The target is an RNA ligase/cyclic nucleotide phosphodiesterase family protein from Saponaria officinalis, or possibly one domain of it: MTTNDAEKYAPFAIWGIPSENVKDRIEIINRALREEFGGPKLDPHLTVVGMTSLTRADALKRFNAACQGLKAYPAHTKGVSIGSSFWQCVYVLLDTNPEVMETSAHCRKHFGYTSDMDTPYMPHMSLLYANLTNEEKQKALEKANALDDQFGDLGFTIDRLELWITDANETLSSWEKVDEFHLQKHCH

The starting binder was an antibody Fv: VH: QVQLVESGGGVVQPGRSLRLSCAASGFTLSDYSMHWVRQAPGKGLEWVAVIRKRGGKKYYTDSVKGRFTISRDNSKNTLYLQMNTLRAEDTAVYYCARRIHRPYFDNVYSLDVWGKGTTVTVSS VL: DIQMTQSPSSLSASVGDRVTITCRASQSVNFALNWYQQKPGKAPKLLIYAALFLESGVPSRFSGSGSGTDFTLTISSLQPEDFATYYCQQSYTARLTFGGGTKVEIK

Here is the predicted structure of the unmutated complex.
């Protein structure tokens, strides 16, 4: 019996997974961008709760509790953008509609975040992770828009949450899916 | 381009008051939570106060509570620290610092821009 | 308030050495931990944010690790410009706290 079987802490995140057609469009864009600019293959997702230091057992318990009764919810893209780092290189912003914002706040509360923490949420889905110059980022933005000119203004559904271990390793080789939950459909 | 410049330090006797200023350029001060951090001679960094962007909620370290007031004037893009009833232990270099939230990392805040500091000496 | 304990308070090292500095929080701060470098007479400079992530423009010889209560800053191969004092700082609460600092000196 090892002394640390139950007590390892890891960086857990909750991801929202877009519908299959949106995942496919992200994968096409990401592949084309990587072919020109480099960077690792990414799994399409929306971060719902960012990295949180938990044990595996606690993360699973909290994830299950957070997901109970949650419903599939609408999202809408709001332009492709570029950022200032490897982790925010080329991405699509999402509209801050109530369902997107409330689902994140609900899940964050289950993961131990409180209302007195100044934790603004900027919903987005990454299209490329890479270390690029400003000129290269502008070219990547133009390429993304040329590849799919409707992607920056698209309604879709998030119908699955996933629990992941993530870290700061730019190869993404230590990222691991731990669990998933399929959200209930709205019938009305 | 983004810059913070403190002023208003000096030598004062115990019990007196000083007002420190921190002029911001290259960004809009009221869009950020702003902090004061001090460093006594030969000592480490000590957080003093914060004024939050939303609502302007303010927090202070216990040793200055009731004596110091953090404030800002948005029309002048300037942060202030009013220091009343000064004591010898308030002697320090005072830095203003900007707090930045890192998007995509819900729980990450850091002090990304610091001023050069202004020196306050409380001595009889 | 959350107490931050740094170790060691000082160390002597040579150019090229691997340097490790630790920081312990009195309660979990999750990933809300920053590392700063301060040279004499200068303002602190942010090195590492979120315990793990390099600030833009910081050399890759710097790295951060840990979460919760135990954190480490590592300099893989010390350079002449790295002789400075290093501070950890939690931002889990609005009332920030700093570690006591670790002075890295020339051996």
């Amino acid at each position: 019996m090892t002394t640390n079987d139950a007590e390892k802490y890891a960086p857990f995140a909750i991801w929202g997974i877009p519908s299959e057609n949106v995942k496919d469009r992200i994968e096409i864009i990401n592949r084309a961008l990587r072919e020109e600019f480099g960077g690792p293959k990414l799994d399409p997702h929306l971060t719902v709760v960012g990295m949180t230091s938990l044990t595996r057992a606690d993360a699973l318990k909290r994830f299950n509790a957070a997901c109970q009764g949650l419903k599939a919810y609408p999202a809408h893209t709001k332009g492709v953008s570029i950022g200032s780092s490897f982790w925010q290189c080329v991405y699509v912003l999402l509209d801050t509609n109530p369902e997107v914002m409330e689902t994140s706040a609900h899940c964050r509360k289950h993961f131990g975040y409180t209302s007195d923490m100044d934790t603004p949420y900027m919903p987005h889905m990454s299209l490329l992770y890479a270390n690029l110059t400003n000129e290269e980022k502008q070219k990547a933005l133009e390429k993304a828009n040329a590849l799919d000119d409707q992607f920056g203004d698209l309604g879709f559904t998030i119908d699955r949450l996933e629990l992941w271990i993530t870290d700061a390793n730019e190869t993404l080789s230590s990222w691991e899916k731990v669990d998933e939950f399929h959200l209930q459909k709205h019938c009305h | 381009q983004v810059q913070l410049v403190e002023s208003g330090g000096g030598v004062v006797q115990p019990g007196r008051s000083l007002r420190l200023s921190c002029a911001a350029s290259g960004f809009t001060l009221s869009d950020y939570s702003m902090h004061w951090v001090r460093q006594a001679p030969g000592k480490g960094l000590e957080w003093v106060a914060v004024i939050r962007k939303r609502g302007g909620k303010k927090y202070y370290t216990d040793s200055v509570k009731g004596r110091f007031t953090i404030s800002r004037d948005n029309s002048k893009n300037t942060l202030y620290l009013q220091m009343n009833t000064l004591r010898a232990e308030d002697t320090a270099v005072y830095y203003c610092a900007r707090r930045i939230h890192r998007p995509y990392f819900d729980n990450v805040y850091s002090l990304d821009v610091w001023g050069k500091g202004t020196t306050v000496t409380v001595s009889s | 308030d959350i107490q931050m304990t740094q170790s060691p308070s000082s160390l002597s090292a040579s150019v090229g050495d691997r340097v490790t500095i630790t920081c312990r929080a009195s309660q979990s701060v999750n990933f809300a931990l920053n590392w700063y470098q301060q040279k004499p007479g200068k303002a602190p400079k942010l090195l590492i944010y979120a315990a793990l992530f390099l600030e833009s423009g910081v050399p890759s010889r710097f790295s951060g690790s840990g979460s919760g209560t135990d954190f480490t800053l590592t300099i893989s191969s010390l350079q002449p410009e790295d002789f400075a004092t290093y501070y950890c700082q939690q931002s889990y609460t609005a009332r920030l706290t700093f570690g006591g600092g670790t002075k890295v000196e020339i051996k």

The site was made mostly of loops, including the target's Trp87, Gln88, Ala168 and the stretch from Gly112 to Thr119, alongside Thr52 and Ser53 on a strand and Arg108 on a helix. Antibody residues are labelled heavy or light and numbered sequentially along each chain; all others belong to the target. Every structure and change in binding described here was computed, and none was measured.

The first variant was light Asn30→Ser/Phe31→Leu, both in CDR-L1. Light Asn30 had touched Thr52 and hydrogen-bonded to Tyr113 and the Ser53 backbone, while light Phe31 lay against Pro11, Met51, Thr52 and Ser53. The pair was predicted to be very harmful. No reliable binding arrangement emerged, perhaps because two neighbouring supports had shrunk at once.

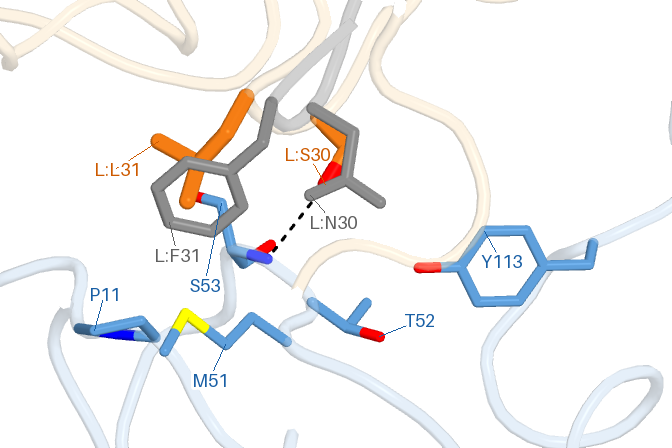
Light Asn30→Ser/Phe31→Leu near Pro11, Met51, Thr52, Ser53 and Tyr113, with old side chains gray, new ones orange and target residues blue. Here and below, any dashes link polar atoms that lie close in one sampled model; the text follows the consensus of the predictions, so the two can differ.

Next came heavy Ser33→Leu/Asp106→Val. Heavy Ser33, in CDR-H1, had only grazed Asp118; heavy Asp106, in CDR-H3, had touched Arg108 and hydrogen-bonded to the Gly50 backbone. This variant was expected to enhance affinity and became the best design so far. Neither new side chain held a steady contact. Light Tyr92 gained a hydrogen bond to the Gly112 backbone, but other contacts vanished, leaving the improvement unexplained.

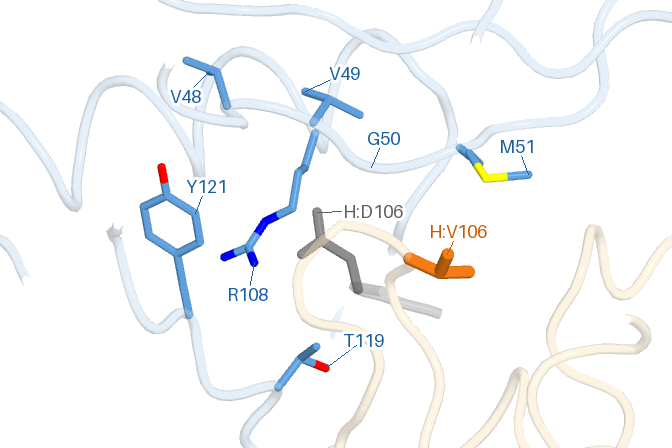
Heavy Asp106→Val near Gly50, Met51 and Arg108.

Heavy Arg99→Lys/Tyr104→Leu/Val106→Asp reworked CDR-H3. Heavy Arg99 had been brushing Met117, Asp118 and Thr119, heavy Tyr104 rested on Gln88 and His124, and heavy Val106 had no regular partner. The trio was predicted to be very helpful and was carried forward.

The antibody shifted on the target. Heavy Lys99 formed a salt bridge with Asp118. Heavy Leu104 settled among Met51, Trp87, Ala168 and Trp175, making a backbone-to-backbone hydrogen bond with Met51. The restored heavy Asp106 bonded to the Gly50 backbone and formed a salt bridge with Arg108. A leucine in hydrophobic surroundings, flanked by complementary charges, plausibly explained the gain, though no single mutation could take the credit.

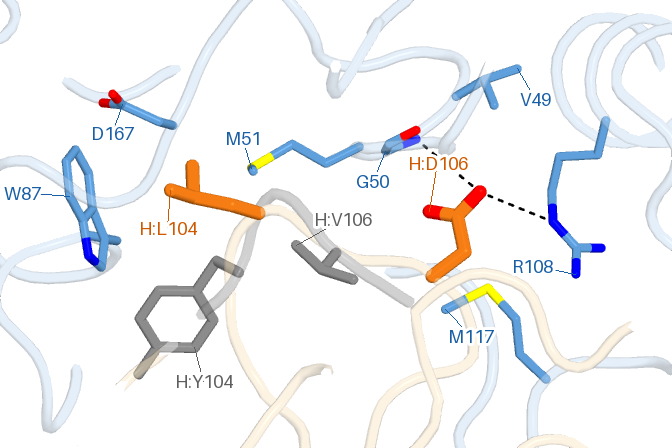
Heavy Tyr104→Leu/Val106→Asp near Gly50, Met51, Trp87 and Arg108, with the old binder laid onto the new pose.

Heavy Pro103→Lys/Asp106→Ser and light Asn30→Ser followed together. The proline had leaned on Trp87 and Gln88, the aspartate on Gly50, Arg108, Tyr113 and Met117, and the asparagine on Thr52 and Ser53. Affinity was expected to be greatly reduced, and the complex could not be modelled with confidence. Giving up a loop-stiffening proline, a negative charge and an amide together may have been too much.

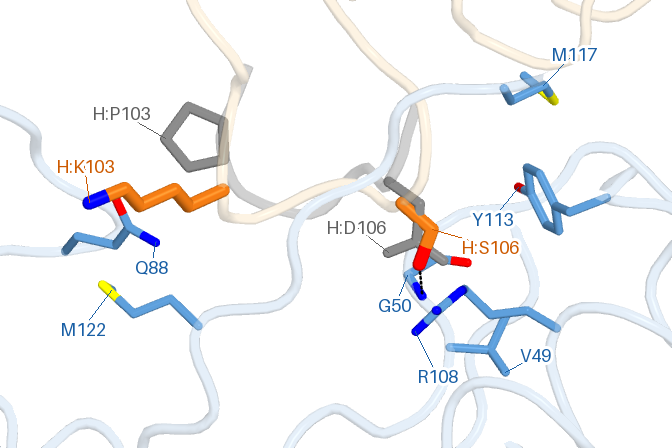
Heavy Pro103→Lys/Asp106→Ser near Gly50, Gln88, Arg108 and Tyr113.

Light Phe31→Leu was then tried alone, replacing the ring that spanned Pro11, Met51, Thr52 and Ser53. It was predicted to be helpful, giving a new best design so far. The leucine touched only Ser53, so added contact was not the reason; a smaller side chain may have let the rest of the interface sit more comfortably. This also cast suspicion on light Asn30→Ser in the first variant, although the heavy chain had changed since then.

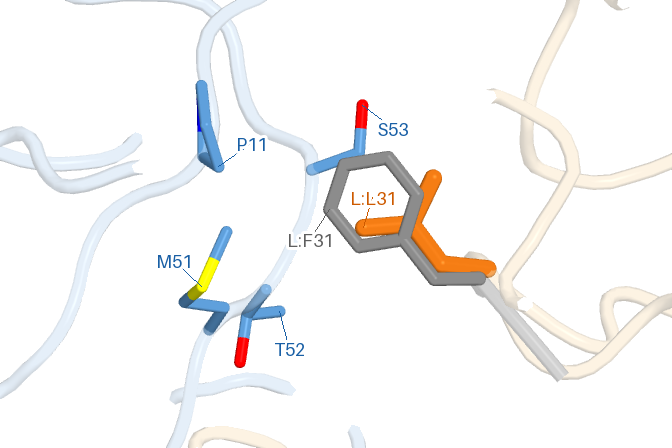
Light Phe31→Leu beside Pro11, Met51, Thr52 and Ser53.

In heavy Arg52→Leu/Ile100→Val, the CDR-H2 arginine had held Asp118 through a salt bridge and a hydrogen bond to its backbone, while the isoleucine had no lasting target contact. The variant was predicted to be harmless but no better, and was not kept. Heavy Leu52 scarcely reached Asp118, and heavy Val100 stayed out of contact. Possibly heavy Lys99 was partner enough for that charge.

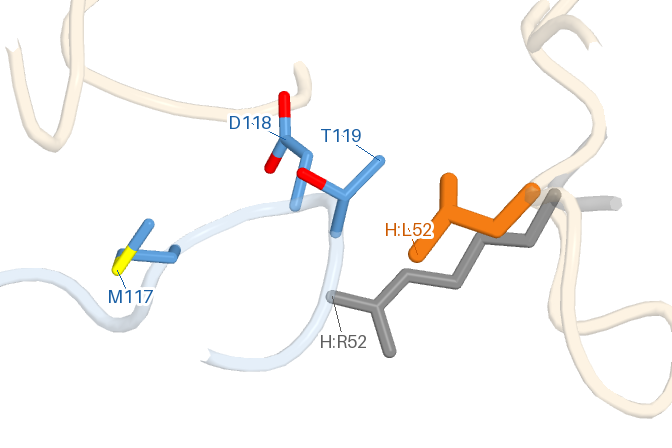
Heavy Arg52→Leu near Met117, Asp118 and Thr119.

Heavy Pro103→Glu came with light Phe53→His. The proline had sat against Trp87 and Gln88, and the CDR-L2 phenylalanine against Met51 and Ala168. Together they were expected to reduce affinity. The glutamate found a hydrogen bond to Ser85 but left Trp87, and the histidine left Met51. Heavy Asn107 also lost its hydrogen bonds to Arg108 and Ser115. Polar replacements seemed a poor trade along this hydrophobic patch.

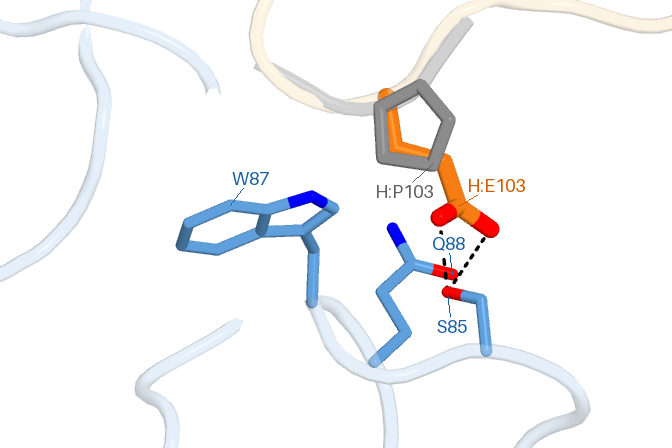
Heavy Pro103→Glu beside Ser85, Trp87 and Gln88.

Another variant installed phenylalanines through heavy Leu104→Phe and light Leu31→Phe/Tyr92→Phe. Heavy Leu104 had occupied its hydrophobic niche, light Leu31 had touched Ser53, and light Tyr92, in CDR-L3, had lain against Tyr113 while hydrogen-bonding to Thr114 and Ser115. The combination was predicted to be strongly harmful.

Heavy Phe104 lost both Trp175 and the Met51 backbone bond, and light Phe92 retained only Tyr113. Light Phe31 regained Pro11 and Met51, but the salt bridge between heavy Asp106 and Arg108 disappeared. Extra bulk and a missing hydroxyl could each have contributed.

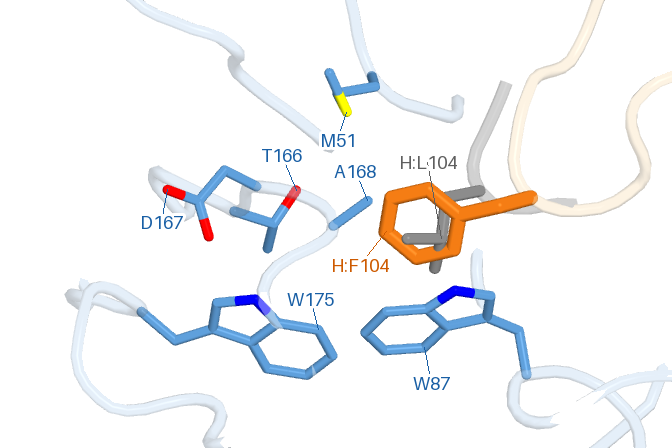
Heavy Leu104→Phe among Met51, Trp87, Asp167, Ala168 and Trp175.

Heavy Arg52→Leu returned alongside light Ala32→Gly, replacing the arginine that held Asp118 and an alanine with no steady partner. Affinity was expected to stay about the same, and neither mutation was adopted. The leucine again only skimmed Asp118, the glycine made no stable contact, and small gains and losses elsewhere may have balanced out.

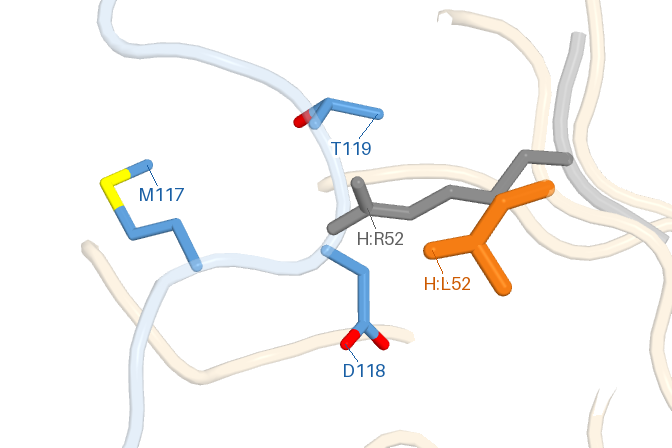
Heavy Arg52→Leu beside Met117, Asp118 and Thr119.

Heavy Tyr109→His was paired with light Asn30→Ala. The CDR-H3 tyrosine had rested on Asp118 and Thr119, hydrogen-bonding to both backbones, and the asparagine had bonded to the backbone of Ser53. The prediction was a very harmful change, with no dependable placement for the antibody. Histidine probably lacked the tyrosine's reach, and alanine has no side-chain group for hydrogen bonding.

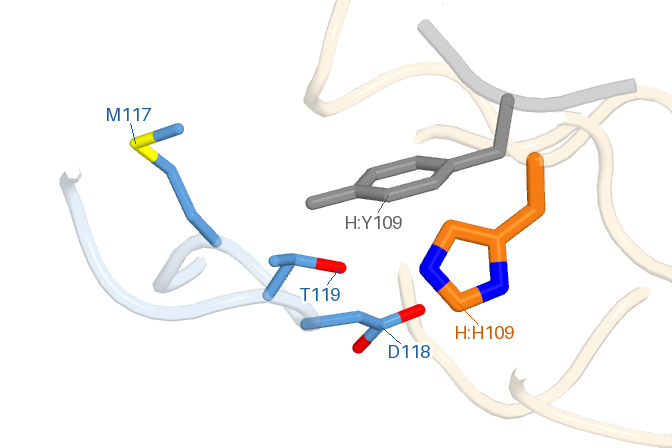
Heavy Tyr109→His near Met117, Asp118 and Thr119, with the variant laid onto the earlier design's pose.

On its own, heavy Arg52→Leu again replaced the residue bonded to Asp118. It was predicted to be harmless, with no gain, so the arginine stayed. The leucine hardly met Asp118, which suggested that this particular salt bridge contributed little overall.

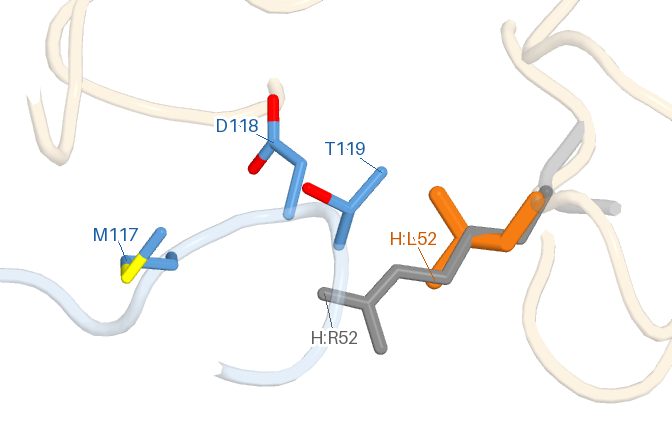
The single mutation heavy Arg52→Leu near Met117, Asp118 and Thr119.

Heavy Leu104→Tyr and light Tyr92→Pro altered the leucine nestled by Met51 and the tyrosine running along Tyr113, Thr114 and Ser115. A large reduction in affinity was expected, and no convincing complex was found. A big, polar-tipped ring may not have fitted the leucine's niche, while proline could not have supplied the tyrosine's hydroxyl or backbone NH.

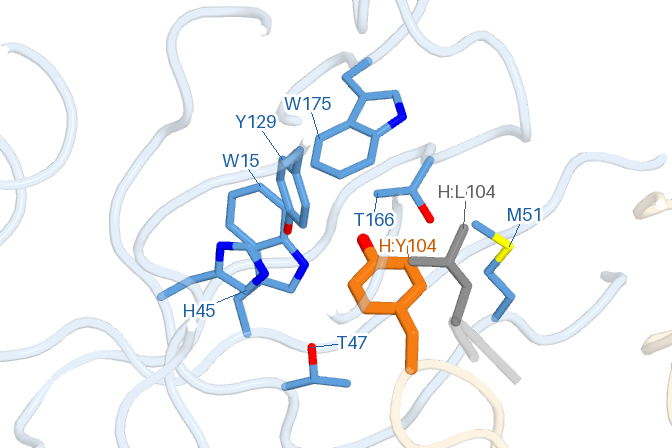
Heavy Leu104→Tyr near Trp15, Met51, Tyr129 and Trp175.

With heavy Asp106→Asn and light Leu31→Tyr, the residues replaced were the partners of Arg108 and Ser53, respectively. This variant was predicted to be very harmful. The asparagine kept the Gly50 hydrogen bond but could not form a salt bridge, and the tyrosine spread across Pro11, Met51, Thr52 and Ser53. The antibody moved, parting heavy Lys99 from Asp118 and heavy Leu104 from Met51. The lost charge, the larger ring or both may have been responsible.

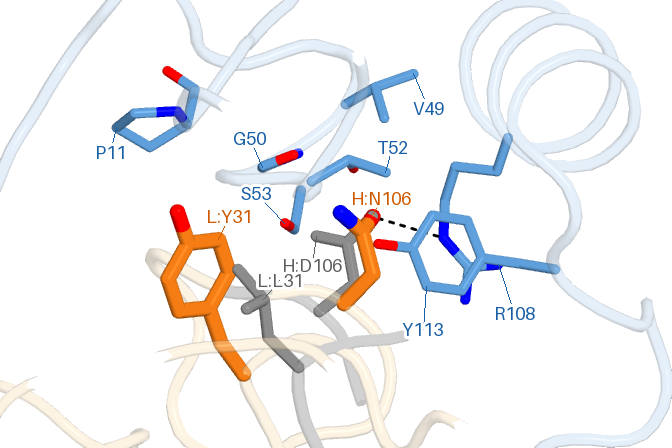
Heavy Asp106→Asn and light Leu31→Tyr near Gly50, Thr52, Ser53 and Arg108.

Heavy Leu104→Ile/Asp106→Tyr was combined with light Tyr49→Pro. The leucine had been lodged between Met51, Trp87, Ala168 and Trp175, the aspartate had held Gly50 and Arg108, and the framework tyrosine had lightly touched Ala168. The set was expected to reduce affinity sharply. In a shifted complex, heavy Ile104 moved to Gln88 and His124, heavy Tyr106 lay on Met51, and light Pro49 had no steady contact. Both CDR-H3 anchors were gone, although the proline might also have disturbed the framework.

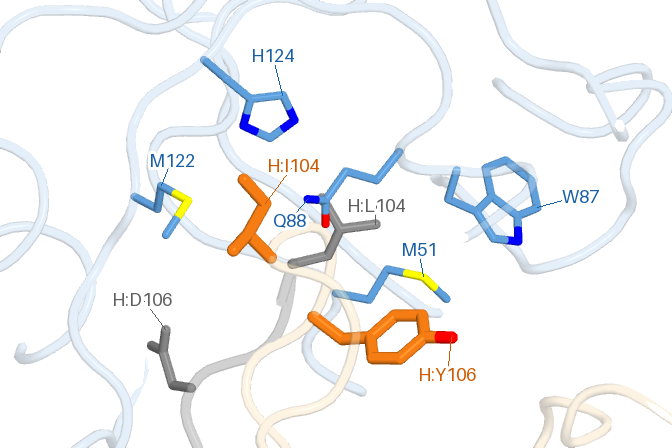
Heavy Leu104→Ile/Asp106→Tyr near Met51, Trp87, Gln88 and His124, with the old binder laid onto the new pose.

The best design overall carried heavy Ser33→Leu/Arg99→Lys/Tyr104→Leu and light Phe31→Leu. Its interface was modelled with confidence, and it was expected to enhance affinity greatly over the start: VH: QVQLVESGGGVVQPGRSLRLSCAASGFTLSDYLMHWVRQAPGKGLEWVAVIRKRGGKKYYTDSVKGRFTISRDNSKNTLYLQMNTLRAEDTAVYYCARKIHRPLFDNVYSLDVWGKGTTVTVSS VL: DIQMTQSPSSLSASVGDRVTITCRASQSVNLALNWYQQKPGKAPKLLIYAALFLESGVPSRFSGSGSGTDFTLTISSLQPEDFATYYCQQSYTARLTFGGGTKVEIK

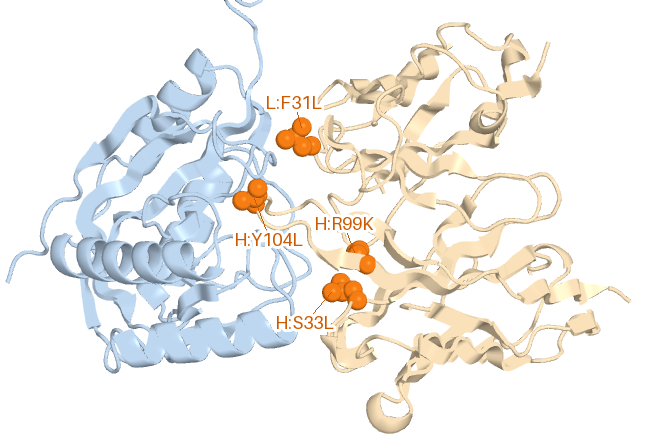
The final complex, with the target pale blue, the binder pale orange and side chains that differ from the start as orange spheres.

For this target, the predictions favored a CDR-H3 combining hydrophobic fit with matched charges: leucine at heavy 104 among Met51, Trp87, Ala168 and Trp175, aspartate at heavy 106 facing Gly50 and Arg108, and lysine at heavy 99 facing Asp118. Heavy Pro103 and light Phe53 supplied nonpolar support, while heavy Tyr109, light Asn30 and light Tyr92 offered hydrogen bonds to the target's backbone. Most of these preferences came from combined mutations and remained inferences. The isolated results were that leucine outperformed phenylalanine at light 31 and that heavy Arg52 could give way to leucine.

In the final binding arrangement, the predictions argued against aromatic rings at heavy 104 or light 31, removing the charge at heavy 106, adding polar groups beside Trp87 and Met51, and shortening light Asn30.